The target is a bacterial four-helix bundle protein, or possibly one domain of it. The site is a largely helical surface where aromatic and aliphatic side chains lie among charged ones. The binder is a 74-residue minibinder.

Target sequence: MHLDSAKDLYQSIKQTRWTSLKDDLVRSAVRYARLRTDWALATPDQRLEMDRERSRAHTAFIDCCNILSRNMGKAGEDNSWRMKLGDDRKDLGDFACYLHCLLGILSR

Starting binder sequence: MKKKIFDIDVLKKLEEKLAKLPEGASPEEIYEVVKKFFDEQKDEIGSDIKNLILFLVMLELFSNEEEEEEEEEE

A model of the two together, with the target as the first chain:
Amino acid sequence: MHLDSAKDLYQSIKQTRWTSLKDDLVRSAVRYARLRTDWALATPDQRLEMDRERSRAHTAFIDCCNILSRNMGKAGEDNSWRMKLGDDRKDLGDFACYLHCLLGILSR
Amino acid sequence: MKKKIFDIDVLKKLEEKLAKLPEGASPEEIYEVVKKFFDEQKDEIGSDIKNLILFLVMLELFSNEEEEEEEEEE
Repeated sequence: MHLDSAKDLYQSIKQTRWTSLKDDLVRSAVRYARLRTDWALATPDQRLEMDRERSRAHTAFIDCCNILSRNMGKAGEDNSWRMKLGDDRKDLGDFACYLHCLLGILSR
Repeated sequence: MKKKIFDIDVLKKLEEKLAKLPEGASPEEIYEVVKKFFDEQKDEIGSDIKNLILFLVMLELFSNEEEEEEEEEE
């Protein structure tokens, strides 16, 4: 069954602040992804100095994920992705990099 | 053997599919390519997270096209 379902879906959810929550999530993802890239290129001494920033970026991304998940639950939307995504530093960092790359592809 | 769940190299395939669209493709056209891509990917991401990704893509593509904005191109 084909329909212009993407636009219809957007209209059905637009009455909430989803774009703002997405913007916050994306911003935290980009920050976390960039710090992971910088960390990968850093010397051991630089990595030591970066540890606090990396932990804060990880936490900030978790916070944005949690906020989006809670708002999805309040709106009756499926938020099971949150538990499946988890909080692991590596897994979430990989997801943040993936989102950064995906959105970059879309904006060209 | 540990496999990357979120592999950005896989997104190069999506980029190739999107490159086949003409410049100025509509948000609907772009979304359909992305949705089809993720529907075809049988991998470790799982449907719950794929649905989240598609939700975020929808917001990204359609929030810039509010109902009152007109698109006029030659």

All structures and binding changes here come from a prediction model, and none is measured. Each step edits the parent sequence, meaning the best design so far, and is compared with it.

## Step 1: Leu11Phe

Following Leu11Phe, the complex is predicted to be about equally stable. Leu11, in the binder's first helix, lies against target Tyr98, Cys101 and Leu102. Phenylalanine keeps these partners and reaches target Ile105, while binder Phe38 picks up target Leu102. This hydrophobic patch appears to accept a ring without rewarding it, and the parent sequence stays.

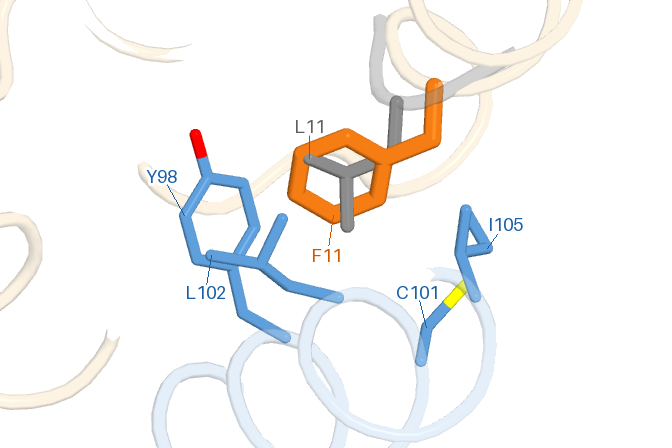
Leu11Phe beside target Tyr98, Cys101, Leu102 and Ile105, with the old side chain gray, the new one orange and target residues blue. Dashes in these pictures mark polar contacts in a single prediction; some don't hold up in repeat predictions, and the text doesn't count them.

## Step 2: Asp7Phe + Ile8Val

Scoring Asp7Phe + Ile8Val suggests essentially unchanged binding. Binder loop position 7 only grazes target Tyr98 with either side chain. At position 8 in the first helix, the smaller valine keeps target Cys101 but trades Tyr98 for Cys97. Binder Phe38 and Phe55 add contacts with target Leu102 and Met72, respectively. Neither edit is kept.

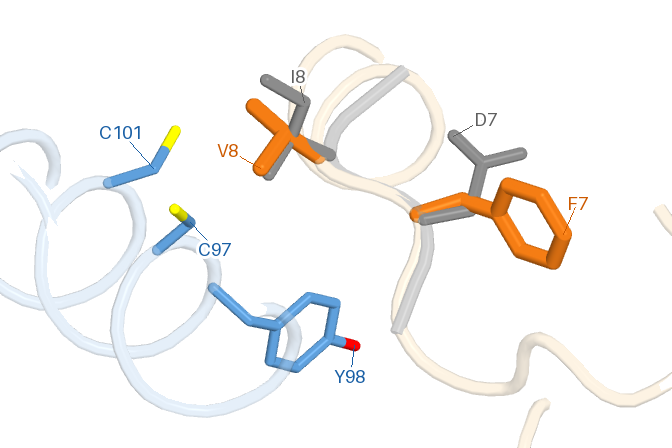
Asp7Phe + Ile8Val with target Cys97, Tyr98 and Cys101.

## Step 3: Lys2Arg + Phe6Gln

My read on Lys2Arg + Phe6Gln is a probable loss in predicted affinity. Binder loop position 2 has no lasting contact before or after. Phe6, also in the loop, rests against target Leu85, Asp94, Phe95 and Tyr98, of which glutamine retains only Asp94 and Phe95. Binder Ile8 also loses target Tyr98, though binder Phe55 gains target Met72.

A polar amide probably covers this aromatic patch less well than a ring, but the paired edits prevent firm attribution. Both are dropped.

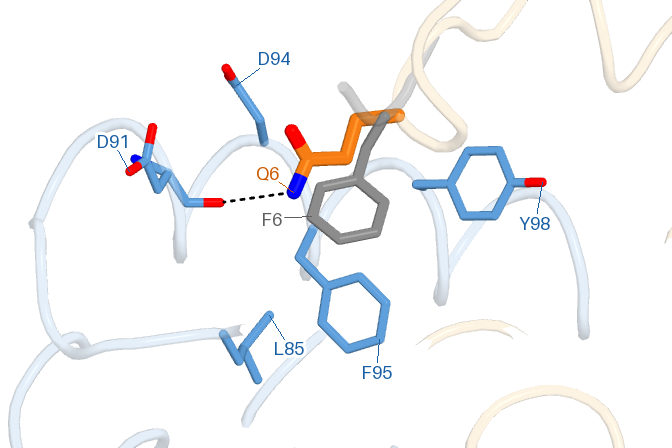
Phe6Gln with target Leu85, Asp91, Asp94, Phe95 and Tyr98.

## Step 4: Met1Ser

With Met1Ser included, the binder is expected to outbind the parent sequence. Neither side chain at the binder's N-terminus holds a contact with the target, and the only change elsewhere is that binder Asp48 stops packing against target Lys84. The contacts do not explain the gain. Ser1 joins the parent sequence.

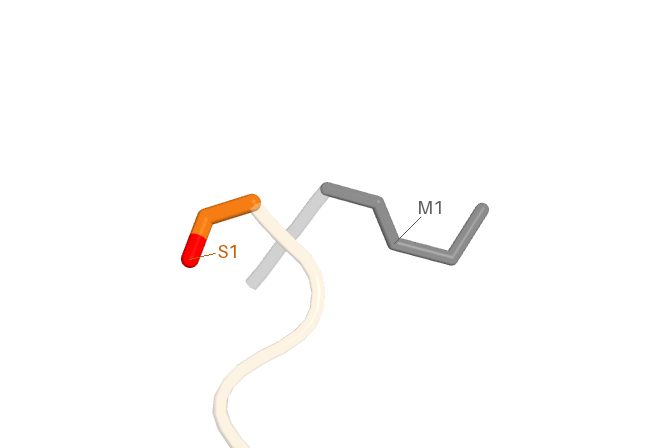
Met1Ser, with no target residue near enough to draw.

## Step 5: Ile8Pro

For Ile8Pro, predicted binding is on a par with the parent sequence. In this parent, binder Ile8 touches target Cys97, Tyr98 and Cys101, and proline lets go of Tyr98. Proline often disrupts helices, but is probably tolerated here because it sits near the helix's start, where its missing backbone NH matters little. Ile8 stays.

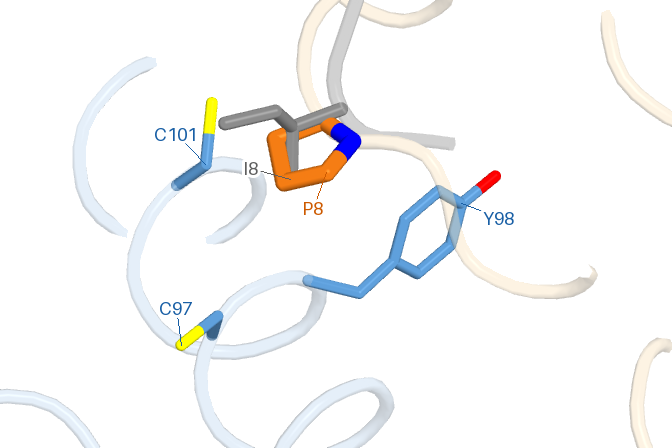
Ile8Pro with target Cys97, Tyr98 and Cys101.

## Step 6: Glu28Gln

Relative to the parent sequence, Glu28Gln seems to leave predicted complex formation unaffected. Glu28, in the binder's second helix, leans on target Lys7, whereas the neutral glutamine hydrogen-bonds to that residue's backbone. Binder Met58 loses target Ile13, and binder Glu60 comes near the like-charged target Asp23. The negative charge at position 28 looks dispensable, but the edit is not adopted.

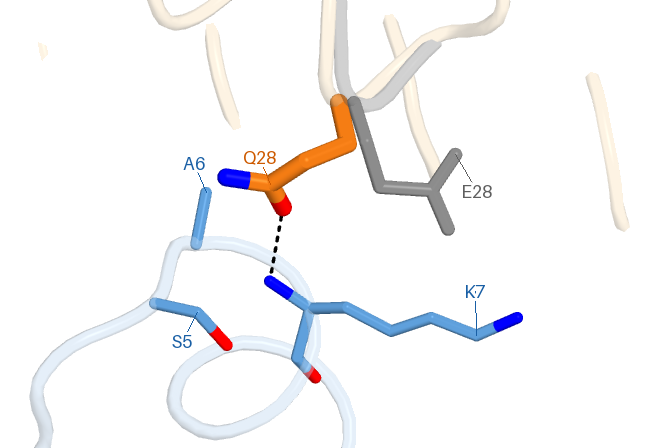
Glu28Gln with target Ser5, Ala6 and Lys7.

## Step 7: Phe55Gln

After Phe55Gln, the modelled complex is about as stable as before. Phe55, in the binder's third helix, sits against target Ile13 and Trp18. Glutamine instead meets target Lys22 and hydrogen-bonds to it. Target Phe95 swaps binder Leu52 for Ile49, while binder Glu28 and Leu56 lose target Lys7 and Leu25, respectively. The polar bond may compensate for lost hydrophobic contact. Phe55 is retained.

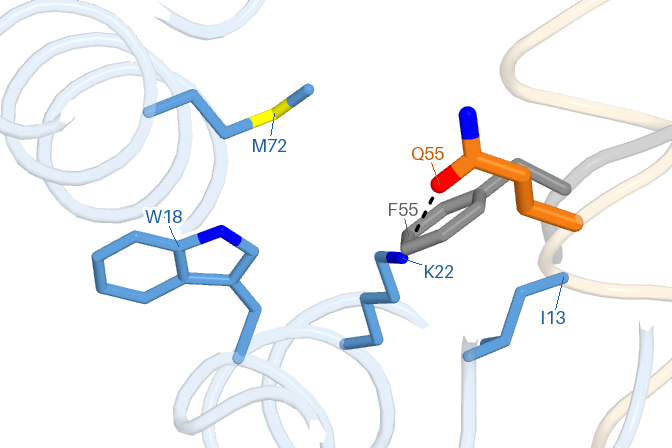
Phe55Gln with target Ile13, Trp18, Lys22 and Met72.

## Step 8: Glu70Ala

The computed result for Glu70Ala suggests unchanged binding. Position 70 lies in the binder's acidic tail, and neither residue settles against the target, so removing this charge plausibly matters little. The parent sequence is unchanged.

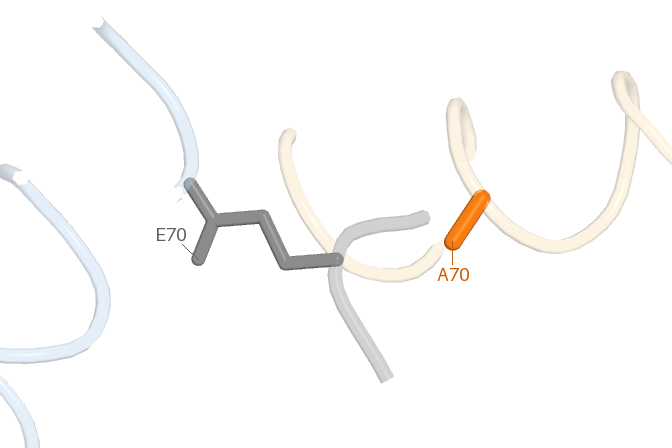
Glu70Ala, with the old binder laid onto the new pose and no target residue near enough to draw.

## Step 9: Lys4Asn + Phe6Tyr

I read Lys4Asn + Phe6Tyr as a probable gain in predicted affinity. In the binder's opening loop, Lys4 has no settled partner, while asparagine reaches target Asp94. Tyr6 gives up target Leu85 but keeps Asp94, Phe95 and Tyr98. Binder Glu15 gains a salt bridge to target Arg108, and binder Asp48 again packs against target Lys84. Meanwhile, binder Ile49, Val57 and Met58 lose target Trp81, Leu102 and Ile13, respectively.

Tyrosine and the glutamine of step 3 both lose target Leu85, so keeping a ring against Tyr98 may be the more important feature. Neither edit can be credited alone, and both enter the parent sequence.

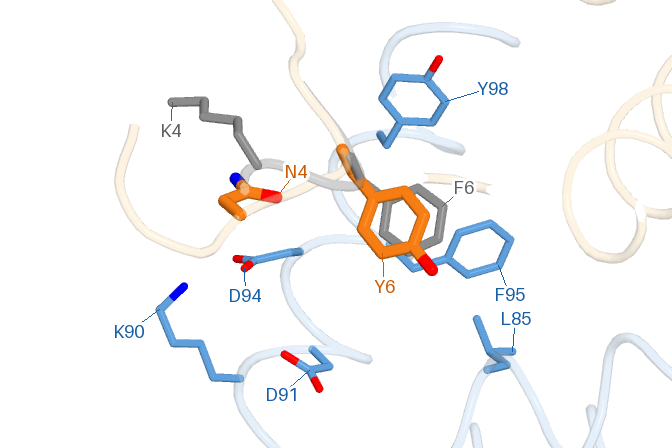
Lys4Asn + Phe6Tyr with target Leu85, Lys90, Asp91, Asp94, Phe95 and Tyr98.

## Step 10: Leu52Phe + Ser63Glu

Carrying Leu52Phe + Ser63Glu, the binder is expected to track the parent sequence closely. Both positions are in its third helix. Phe52 keeps leucine's contacts with target Trp81 and Phe95 and extends to Leu68. Ser63 merely brushes target Tyr10 and Thr19, whereas glutamate forms a salt bridge with target Lys22 but also approaches the acidic Asp23.

Among other shifts, binder Asp48 loses target Trp81 and its salt bridge to Lys84, and binder Leu56 loses target Leu25. Gains and losses may cancel, and neither edit is kept.

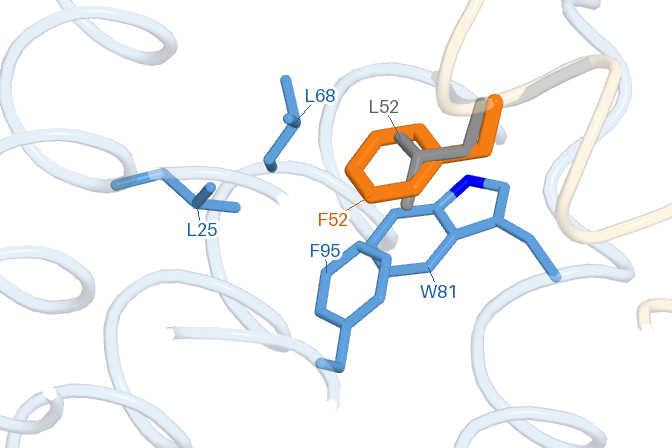
Leu52Phe with target Leu25, Leu68, Trp81 and Phe95.

## Step 11: Ile8Pro

Tested on the current parent sequence, Ile8Pro again gives parity in predicted binding. This time proline holds only target Cys101, releasing Cys97 and Tyr98, while binder Val57 recovers target Leu102. Together with steps 2 and 5, this suggests that isoleucine's full reach is unnecessary. Ile8 nonetheless stays.

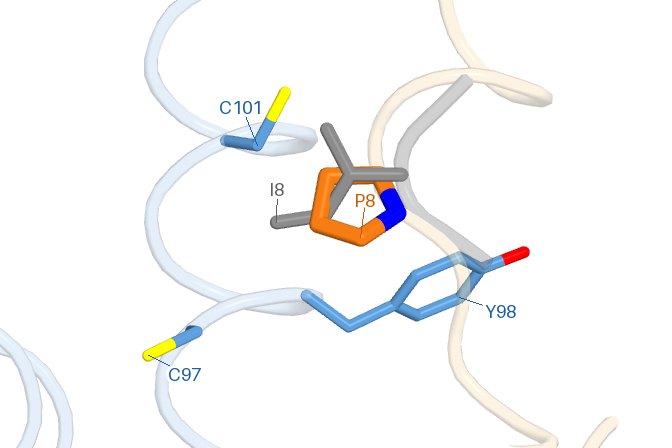
Ile8Pro with target Cys97, Tyr98 and Cys101.

## Step 12: Leu59Met

Compared with the parent sequence, Leu59Met appears to make little difference to modelled complex formation. Leu59, in the binder's third helix, touches target Tyr10, Trp18 and Lys22. The longer, flexible methionine adds Ile13 and Thr19, and binder Val57 regains target Leu102. Leucine may already supply the useful hydrophobic cover, and it remains.

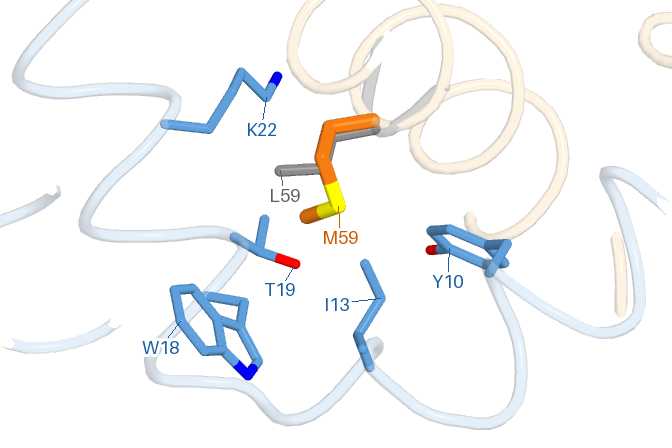
Leu59Met with target Tyr10, Ile13, Trp18, Thr19 and Lys22.

## Step 13: Phe62Tyr

Following Phe62Tyr, the complex has about the same predicted stability. Phe62, late in the binder's third helix, lies against target Lys7 and Tyr10. Tyrosine keeps only Tyr10, and its hydroxyl finds no hydrogen-bond partner on the target. Binder Leu59 gains target Ile13. The edit is not carried forward.

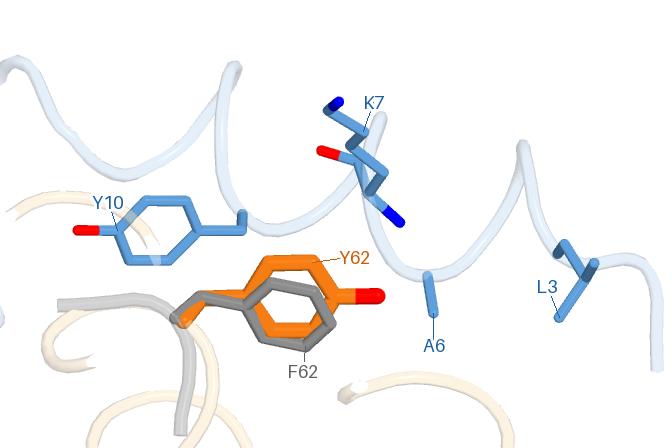
Phe62Tyr with target Leu3, Ala6, Lys7 and Tyr10.

## Step 14: Ile30Gln + Glu60Val

Scoring Ile30Gln + Glu60Val points to unchanged binding. Position 30, in the binder's second helix, only skims target Leu106 either way. In the third helix, Val60 gives up glutamate's salt bridge to target Lys22 but still touches Lys22 and Leu103. Binder Ser63 now hydrogen-bonds to that lysine, perhaps compensating, and binder Leu61 and Phe62 gain target Leu106 and Ala6, respectively. Both edits are left out.

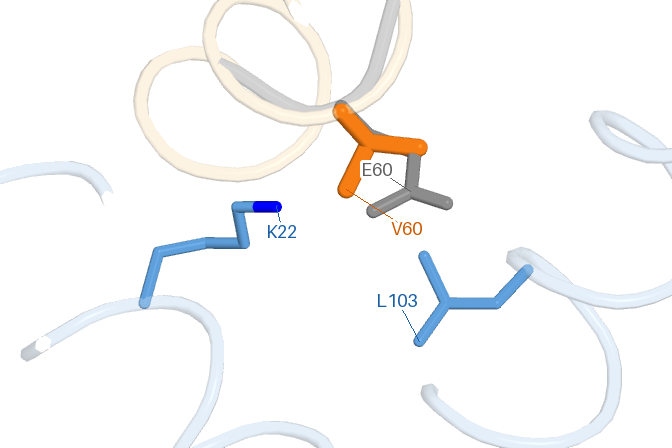
Glu60Val with target Lys22 and Leu103.

## Step 15: Phe62Trp

My read on Phe62Trp is probably no real difference in predicted affinity. The bulkier indole forms no lasting contact, giving up target Lys7 and Tyr10. Since this carries no evident cost, binder position 62 probably contributes little. Phe62 stays.

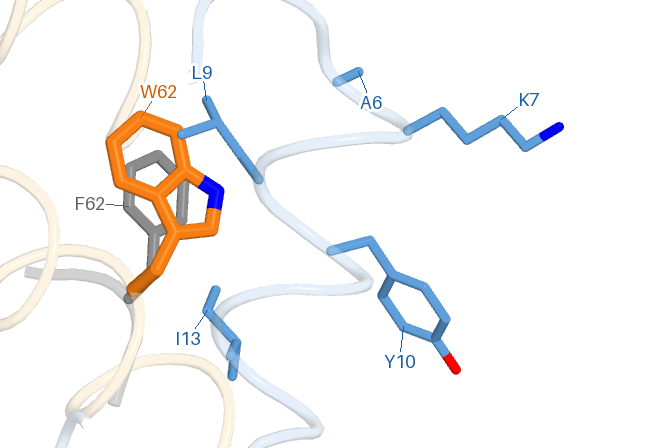
Phe62Trp with target Ala6, Lys7, Leu9, Tyr10 and Ile13.

## Step 16: Leu56Ile

With Leu56Ile in place, the binder is predicted to perform much like the parent sequence. In the middle of its third helix, isoleucine keeps target Lys22 and Leu99 and exchanges Leu25 for Leu103. Binder Leu59 shifts from target Tyr10 to Ile13, and binder Glu60 nears the acidic target Asp23. Either aliphatic shape seems to fit, and Leu56 is retained.

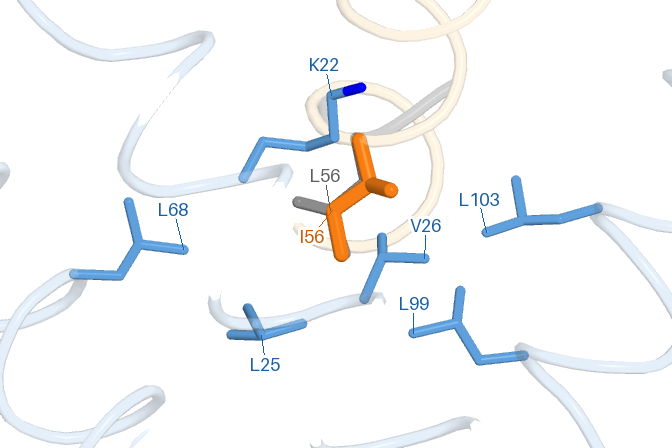
Leu56Ile with target Lys22, Leu25, Val26, Leu68, Leu99 and Leu103.

## Step 17: Leu52Phe + Phe62Tyr

For Leu52Phe + Phe62Tyr, computed binding comes out level with the parent sequence. Binder Phe52 again adds target Leu68 to Trp81 and Phe95. Binder Tyr62 keeps target Lys7 and Tyr10, adds Ala6, and hydrogen-bonds to the Lys7 backbone.

As in step 10, binder Asp48 loses target Trp81 and binder Leu56 loses target Leu25, suggesting that the ring at 52 displaces its neighbors. The salt bridge from binder Glu15 to target Arg108 also goes, and binder Glu60 nears target Asp23. Neither edit is kept.

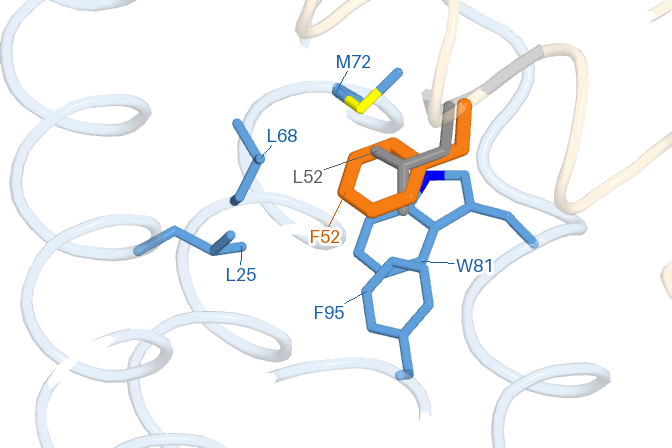
Leu52Phe with target Leu25, Leu68, Met72, Trp81 and Phe95.

## The resulting design

The best design is the parent sequence from step 9, carrying Met1Ser + Lys4Asn + Phe6Tyr. It is predicted to bind far better than the starting binder, with a confidently modelled interface.

Final binder sequence: SKKNIYDIDVLKKLEEKLAKLPEGASPEEIYEVVKKFFDEQKDEIGSDIKNLILFLVMLELFSNEEEEEEEEEE

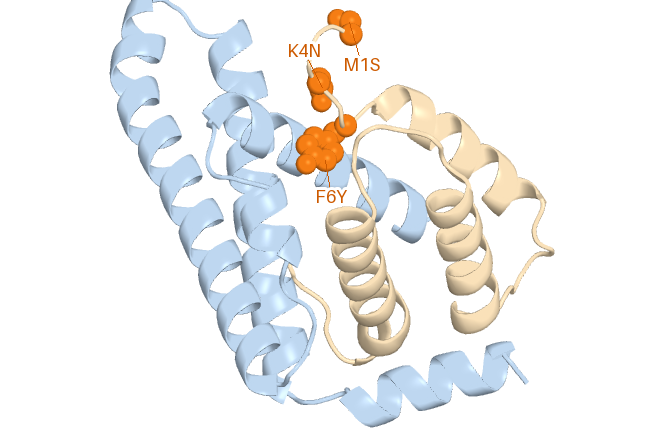
The whole final complex, with the target pale blue, the binder pale orange and side chains that differ from the start as orange spheres.

## What this target wants

The predictions favor an aromatic ring at binder position 6, against target Asp94, Phe95 and Tyr98. Tyrosine there does best alongside Asn4, while glutamine, tested only with Arg2, looks worth avoiding. Serine is favored over methionine at position 1, for reasons the contacts leave open.

Hydrophobic side chains carry most of the modelled interface. Binder Ile8, Leu11, Phe38, Ile45 and Ile53 surround target Tyr98. Binder Leu52 meets target Trp81 and Phe95, and binder Leu56 and Leu59 cover the surface around target Trp18, Lys22 and Leu99. Leucine suffices at 11, 52, 56 and 59, where the alternatives tried bring no predicted gain. Positions 8, 55 and 62 tolerate varied side chains.

Binder Glu15, Asp48 and Glu60 pair with target Arg108, Lys84 and Lys22, respectively, though each salt bridge disappears in some variant without a net predicted loss. Acids added near target Lys22 risk meeting Asp23 as well. Overall, the predictions favor keeping the hydrophobic face and the ring at position 6, and give little reason to add bulk merely to touch more of the target.